Side-chain variants of a minibinder against a DUF2829 domain-containing protein

The target was a DUF2829 domain-containing protein from Enterobacterales.

Target sequence: MNFGQAIEAVKSGAKIYREGWNGKGQFVIKAGGYTVKESRPGSDYAKHGIGLGEEFTIAAHLDLKNAQGVMQPGWVPSQGDMFAEDWLAEPVAE

Starting binder sequence: MSEEERITLFKYRLYKEEKERYIREVEENPESYDADEVVSLLAWYDDPIDHFEQELEEIRRRAQ

Predicted starting complex, target first:
Amino acid sequence: MNFGQAIEAVKSGAKIYREGWNGKGQFVIKAGGYTVKESRPGSDYAKHGIGLGEEFTIAAHLDLKNAQGVMQPGWVPSQGDMFAEDWLAEPVAE
Amino acid sequence: MSEEERITLFKYRLYKEEKERYIREVEENPESYDADEVVSLLAWYDDPIDHFEQELEEIRRRAQ
């Protein structure tokens, strides 16, 4: 599928990946879209004065699970990713 | 299980498993990590974990 189709799938709760990533276990999901009651002590948010005793919203965004199995929040597609046609979408398993 | 529950449970497990992996890495290599950075990153994981846990409980309550 193309990138536009992949984005619609990820909005619906699917994980998306490129066929060229095959065998590495990488995928992208939609994350965020929720309100946090307040920042946690010691968090980066608190250190920068965000959410001190007040709610704040973590906007919807994309997160990547990379080839090392590490979550990379705030993944941004490359130009190559945006024009790729080897996107696959997979519903979350039972 | 509903599609809503499956998605929520998957996201909950994804962040929880990543937090657990990070904890193990710190425990295995304590001299490689700054204490303030460890606290900061654990807090970062706890935000989505707590959110999806609460959402999952709400979904399950509605299904009963």

All structures and outcomes described here were computed, and none was measured.

1. The sequence containing W44F and H51V was predicted to bind more loosely than the starting design, the first baseline. In the binder's second helix, W44 had rested against target P73 and H51 against target Y34. Smaller side chains may have covered these rings less well, but the variant could not be placed reliably, and neither mutation could be blamed alone.

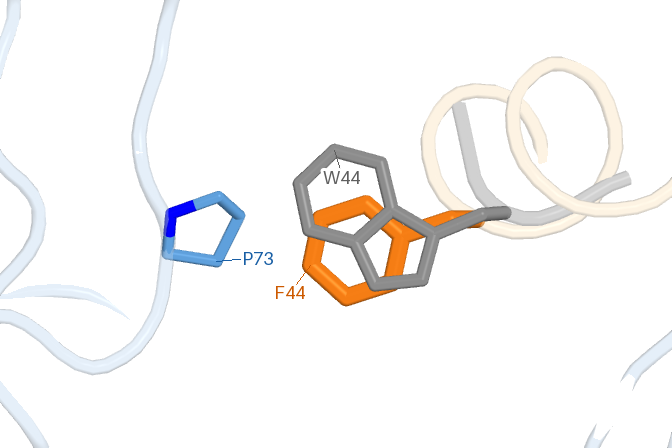
W44F beside target P73, with the old side chain in gray, the new one in orange and the target in blue. Only one of the repeated predictions is pictured each time, with dashes for its possible hydrogen bonds; only those that persist from model to model count as bonds in the text.

2. K11R with W44F gave a worse predicted binder. K11, in the binder's first helix, had hydrogen-bonded to the backbone of target K30, while W44 had met target P73. The modelled complex was too uncertain to show what became of either contact.

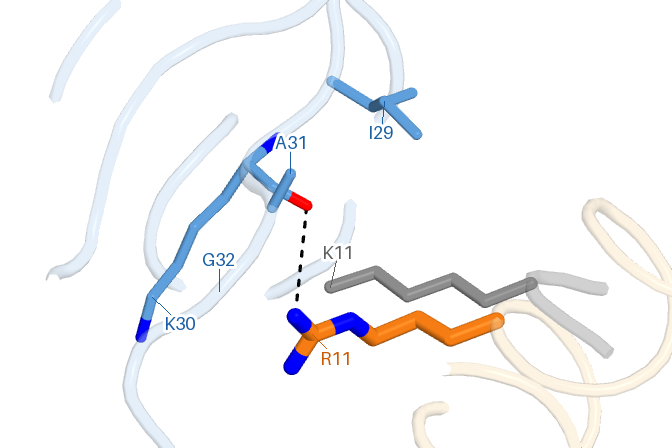
K11R with target I29, K30, A31 and G32.

3. Predicted binding after D36P remained comparable, and the baseline was kept. D36, early in the second helix, had only grazed target K47, so there may have been little to lose. The variant's placement on the target was uncertain.

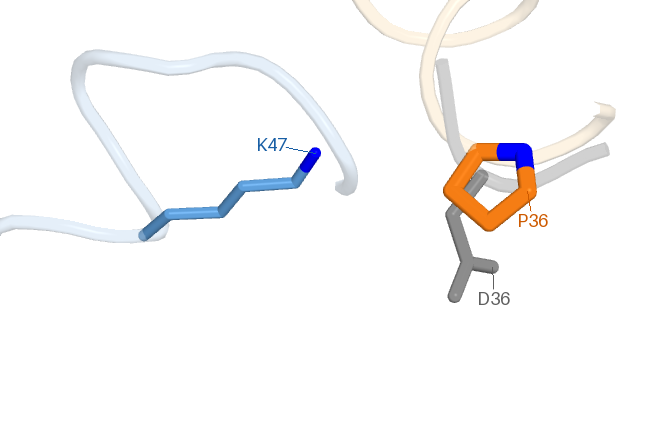
D36P near target K47.

4. The sequence containing R21E and D46S was predicted to bind more loosely. Reversing the charge of R21 might have eased repulsion from target K65, but it removed a side chain that hydrogen-bonded to the backbone of target G69. D46 had lain against target R40 and bonded to it through its own backbone. With no dependable model, the cost could not be assigned.

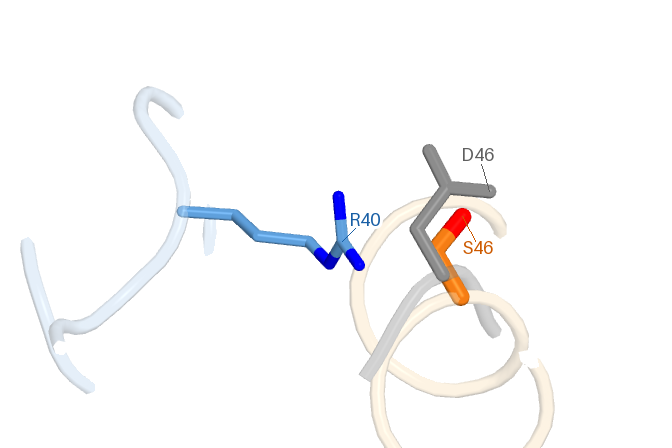
D46S beside target R40.

5. D46N with D50S made a worse binder in the prediction. Both second-helix aspartates had engaged R40 in a target loop, D50 through a salt bridge. Removing negative charge around that arginine was a plausible cause, although the new contacts could not be established.

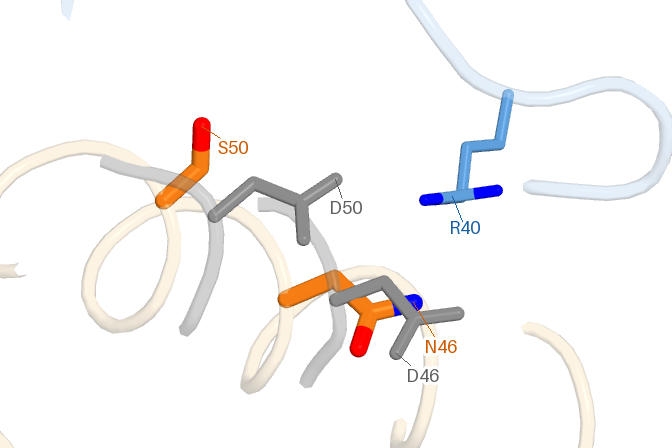
D46N and D50S around target R40.

6. Computed binding after K11R alone deteriorated. Arginine preserved the charge, but its broad guanidinium group may have fitted poorly where the lysine amine had reached the backbone of target K30. No reliable arrangement emerged to confirm this.

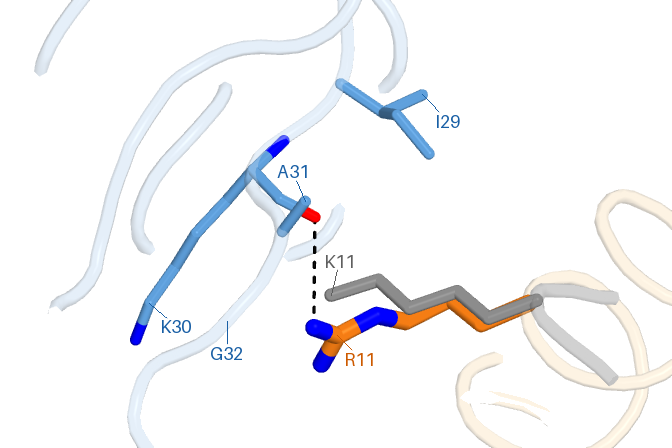
K11R alongside target residues I29 to G32.

7. The sequence containing E18T was predicted to bind far more tightly and became the baseline. In the first helix, E18 had lain against target V70 and M71, whereas T18 met target K65 and M71. Elsewhere, binder W44 gained contact with target M71, binder Y45 hydrogen-bonded to that residue's backbone, and K11 reached target I29, while A43 left target R40. A short, neutral side chain probably suited this largely nonpolar strand surface better than a carboxylate, letting both helices settle around M71.

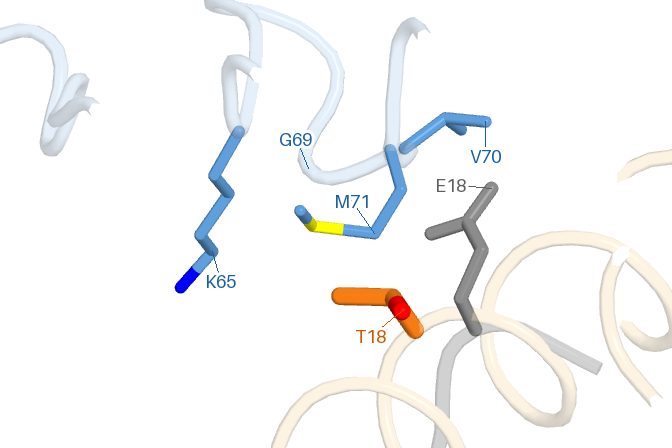
E18T among target K65, G69, V70 and M71.

8. D47E brought no appreciable change in predicted binding and was not kept. The longer acid retained the salt bridge to target R40 and the contact with target V36, and also touched target Y34 and I58. Binder D50 gained packing against R40. The conserved charge seemed to matter more than the added reach.

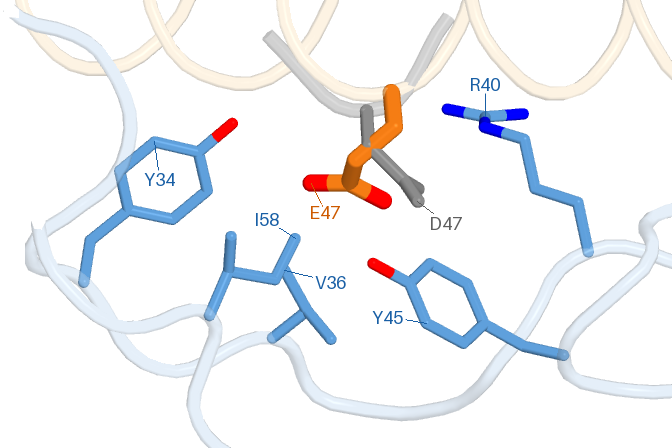
D47E with target Y34, V36, R40, Y45 and I58.

9. Predicted binding after V39Q and F52Y improved, and both second-helix mutations entered the baseline. Q39 lay against target G42, as valine had. F52 had lacked a steady partner, while Y52 brushed target K30, A31, G32 and Y34. More polar side chains may have suited these positions, but the contacts explained little, and neither mutation was tested alone.

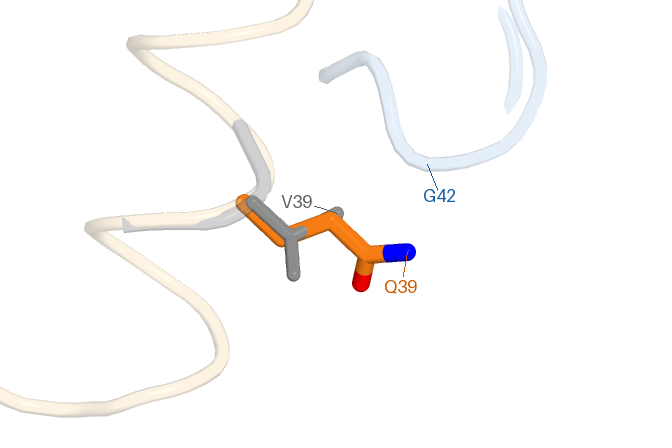
V39Q beside target G42.

10. The sequence containing W44H was predicted to bind far more loosely. Tryptophan had spanned target D63, M71 and P73, whereas histidine hydrogen-bonded to target D44 and leaned on target Y45. Binder T18 lost target K65 and G69, and Y22 lost target V70, though L14 gained target K65 and A43 regained target R40. The large indole apparently helped seat both helices on the target's strands, a role that a new hydrogen bond could not replace.

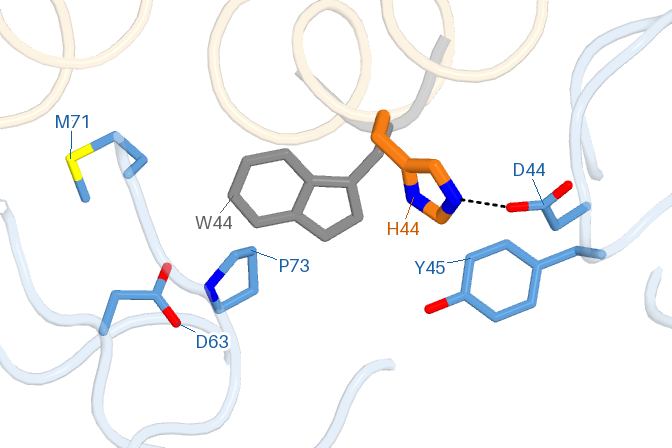
W44H with target D44, Y45, D63, M71 and P73.

11. R6L left computed binding essentially unchanged and was set aside. Near the start of the first helix, leucine lay against target E94 just as arginine had, suggesting that a positive charge contributed little there.

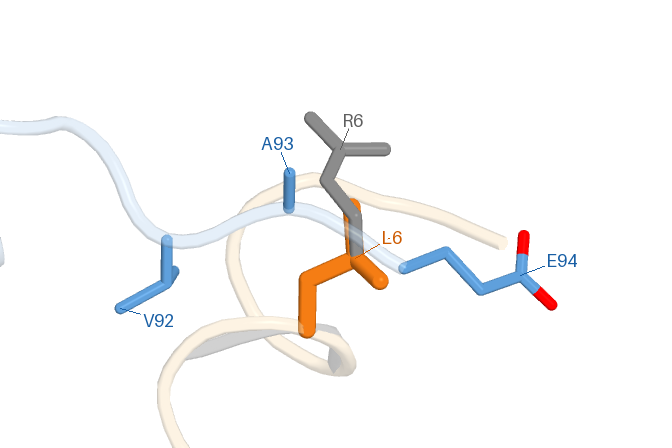
R6L near target V92, A93 and E94.

12. Predicted binding after D36E and P48L deteriorated sharply. D36 had only skimmed target K47, and P48 target Y34, and the variant had no well-defined placement. Such light contacts did not explain the loss. Replacing the proline may have altered the shape of the second helix, but this pair could not isolate that effect.

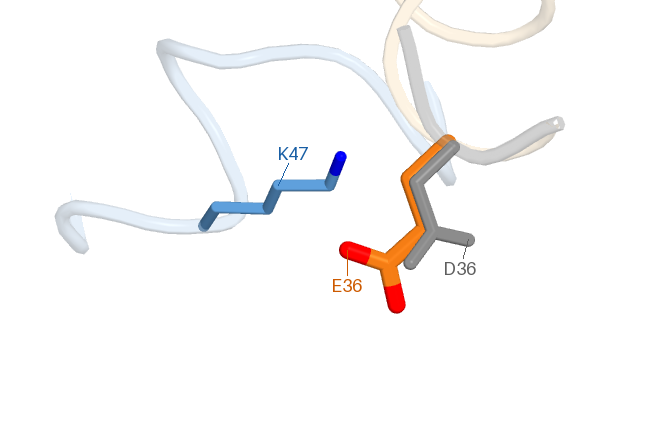
D36E near target K47, with the variant superimposed on the baseline's pose.

13. The sequence containing D46P was predicted to bind about as tightly as the baseline and was not adopted. Proline still lay against target R40, although the backbone hydrogen bond disappeared. Binder R6 gained a salt bridge to target E94, while S40 lost its bond to the backbone of target G42 and D47 left target I58. An acid at position 46 thus appeared dispensable.

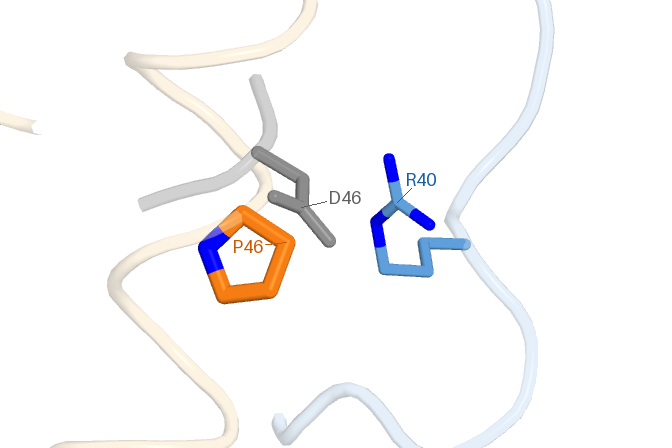
D46P beside target R40.

14. Y45V with Y52H yielded a worse predicted binder. Binder Y45 had pressed against target M71 and hydrogen-bonded to its backbone, and Y52 had brushed the target around K30 and Y34. Neither replacement held a steady contact. T18 lost target K65 and G69 and Y22 lost target V70, while Q39 bonded to the backbone of target P41 and A43 met target R40. Valine's lack of reach and of a hydroxyl offered a likely reason, though Y52H may have contributed.

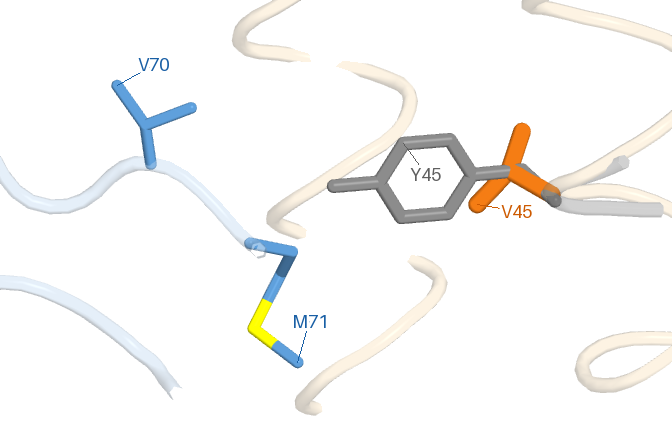
Y45V with target V70 and M71.

15. Modelled binding after E25L improved, and this variant became the baseline. E25, late in the first helix, had made no lasting contact. Leucine lightly touched target Q68 and V70, and binder L41 came to rest on target P73. A nonpolar side chain probably suited the neighbourhood of V70 better than an acid, although the benefit may have been partly indirect.

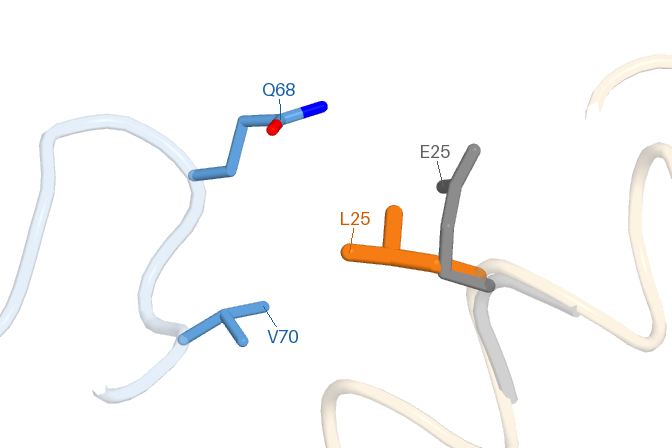
E25L near target Q68 and V70.

16. E3Q made no real difference to predicted binding and was not retained. The faint contact of E3 with target S12 vanished, as did those of I7 with target V92 and L41 with target P73. None of these appeared essential.

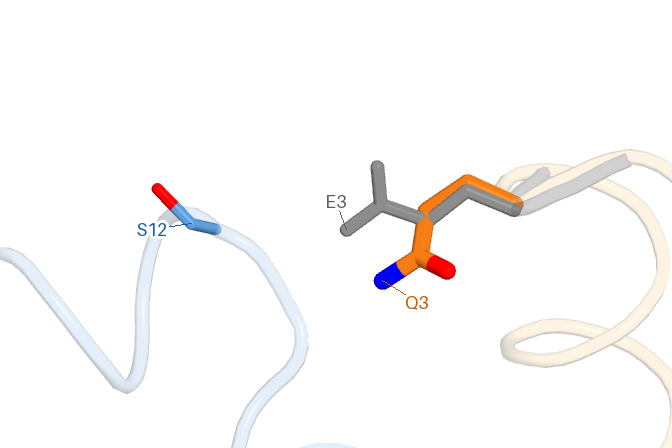
E3Q near target S12.

17. Predicted binding after P48A deteriorated greatly, and the binder could no longer be positioned with confidence. The proline's glancing contact with target Y34 hardly accounted for this. Together with the variant containing P48L, the result suggested a structural role, perhaps shaping the second helix between binder W44 and H51.

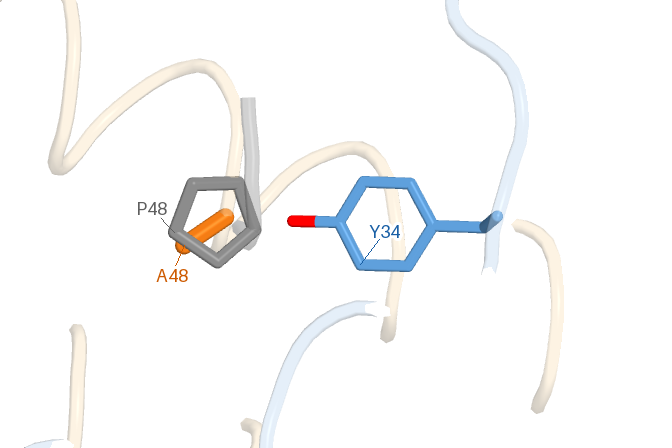
P48A near target Y34, with the variant superimposed on the baseline's pose.

18. The sequence containing K11H was predicted to bind more loosely. Histidine kept the hydrogen bond to the backbone of target K30, so the contacts did not explain the decline. Since arginine had also fared worse, the site seemed to prefer lysine's combination of a slender, flexible chain and a compact charged tip.

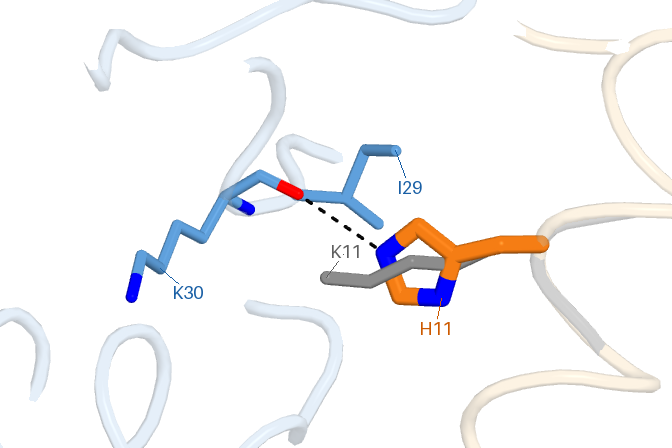
K11H with target I29 and K30.

19. L14F produced a far worse binder in the prediction. L14, midway along the first helix, had nestled among target F27, I29 and M71. Phenylalanine was also hydrophobic, but its rigid ring was probably too bulky for that space. The variant's complex was too poorly defined to verify this.

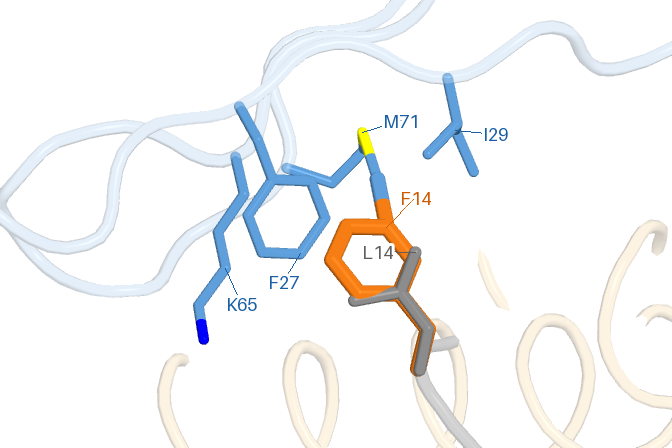
L14F among target F27, I29, K65 and M71.

The best design overall was variant 15, which carried E18T, E25L, V39Q and F52Y and was predicted to bind far better than the starting design.

Final binder sequence: MSEEERITLFKYRLYKETKERYIRLVEENPESYDADEVQSLLAWYDDPIDHYEQELEEIRRRAQ

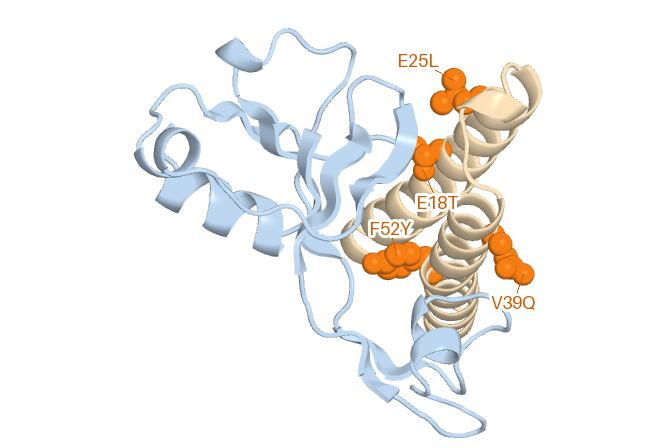
The whole final complex, with the target in pale blue, the binder in pale orange and the side chains that differ from the start as orange spheres.

The predictions favored a binder that closely covered the target's strands around F27, I29, M71 and P73. On the binder's first helix, this meant lysine at 11, leucine at 14, a small neutral threonine at 18 and a nonpolar leucine at 25. On the second, it meant tryptophan at 44, proline at 48 and probably tyrosine at 45 to reach the backbone of target M71. Acids at binder positions 47 and 50 paired with target R40, with either aspartate or glutamate serving at 47. Binder Q39 and Y52 were favored as a pair.

Binder positions 3, 6, 36 and 46 tolerated the single mutations tried. The predictions weighed most heavily against enlarging L14 to phenylalanine, shrinking W44 to histidine, replacing P48 or leaving glutamate at 18. They also disfavored exchanging K11 for arginine or histidine, and removing the acids at 46 and 50 together.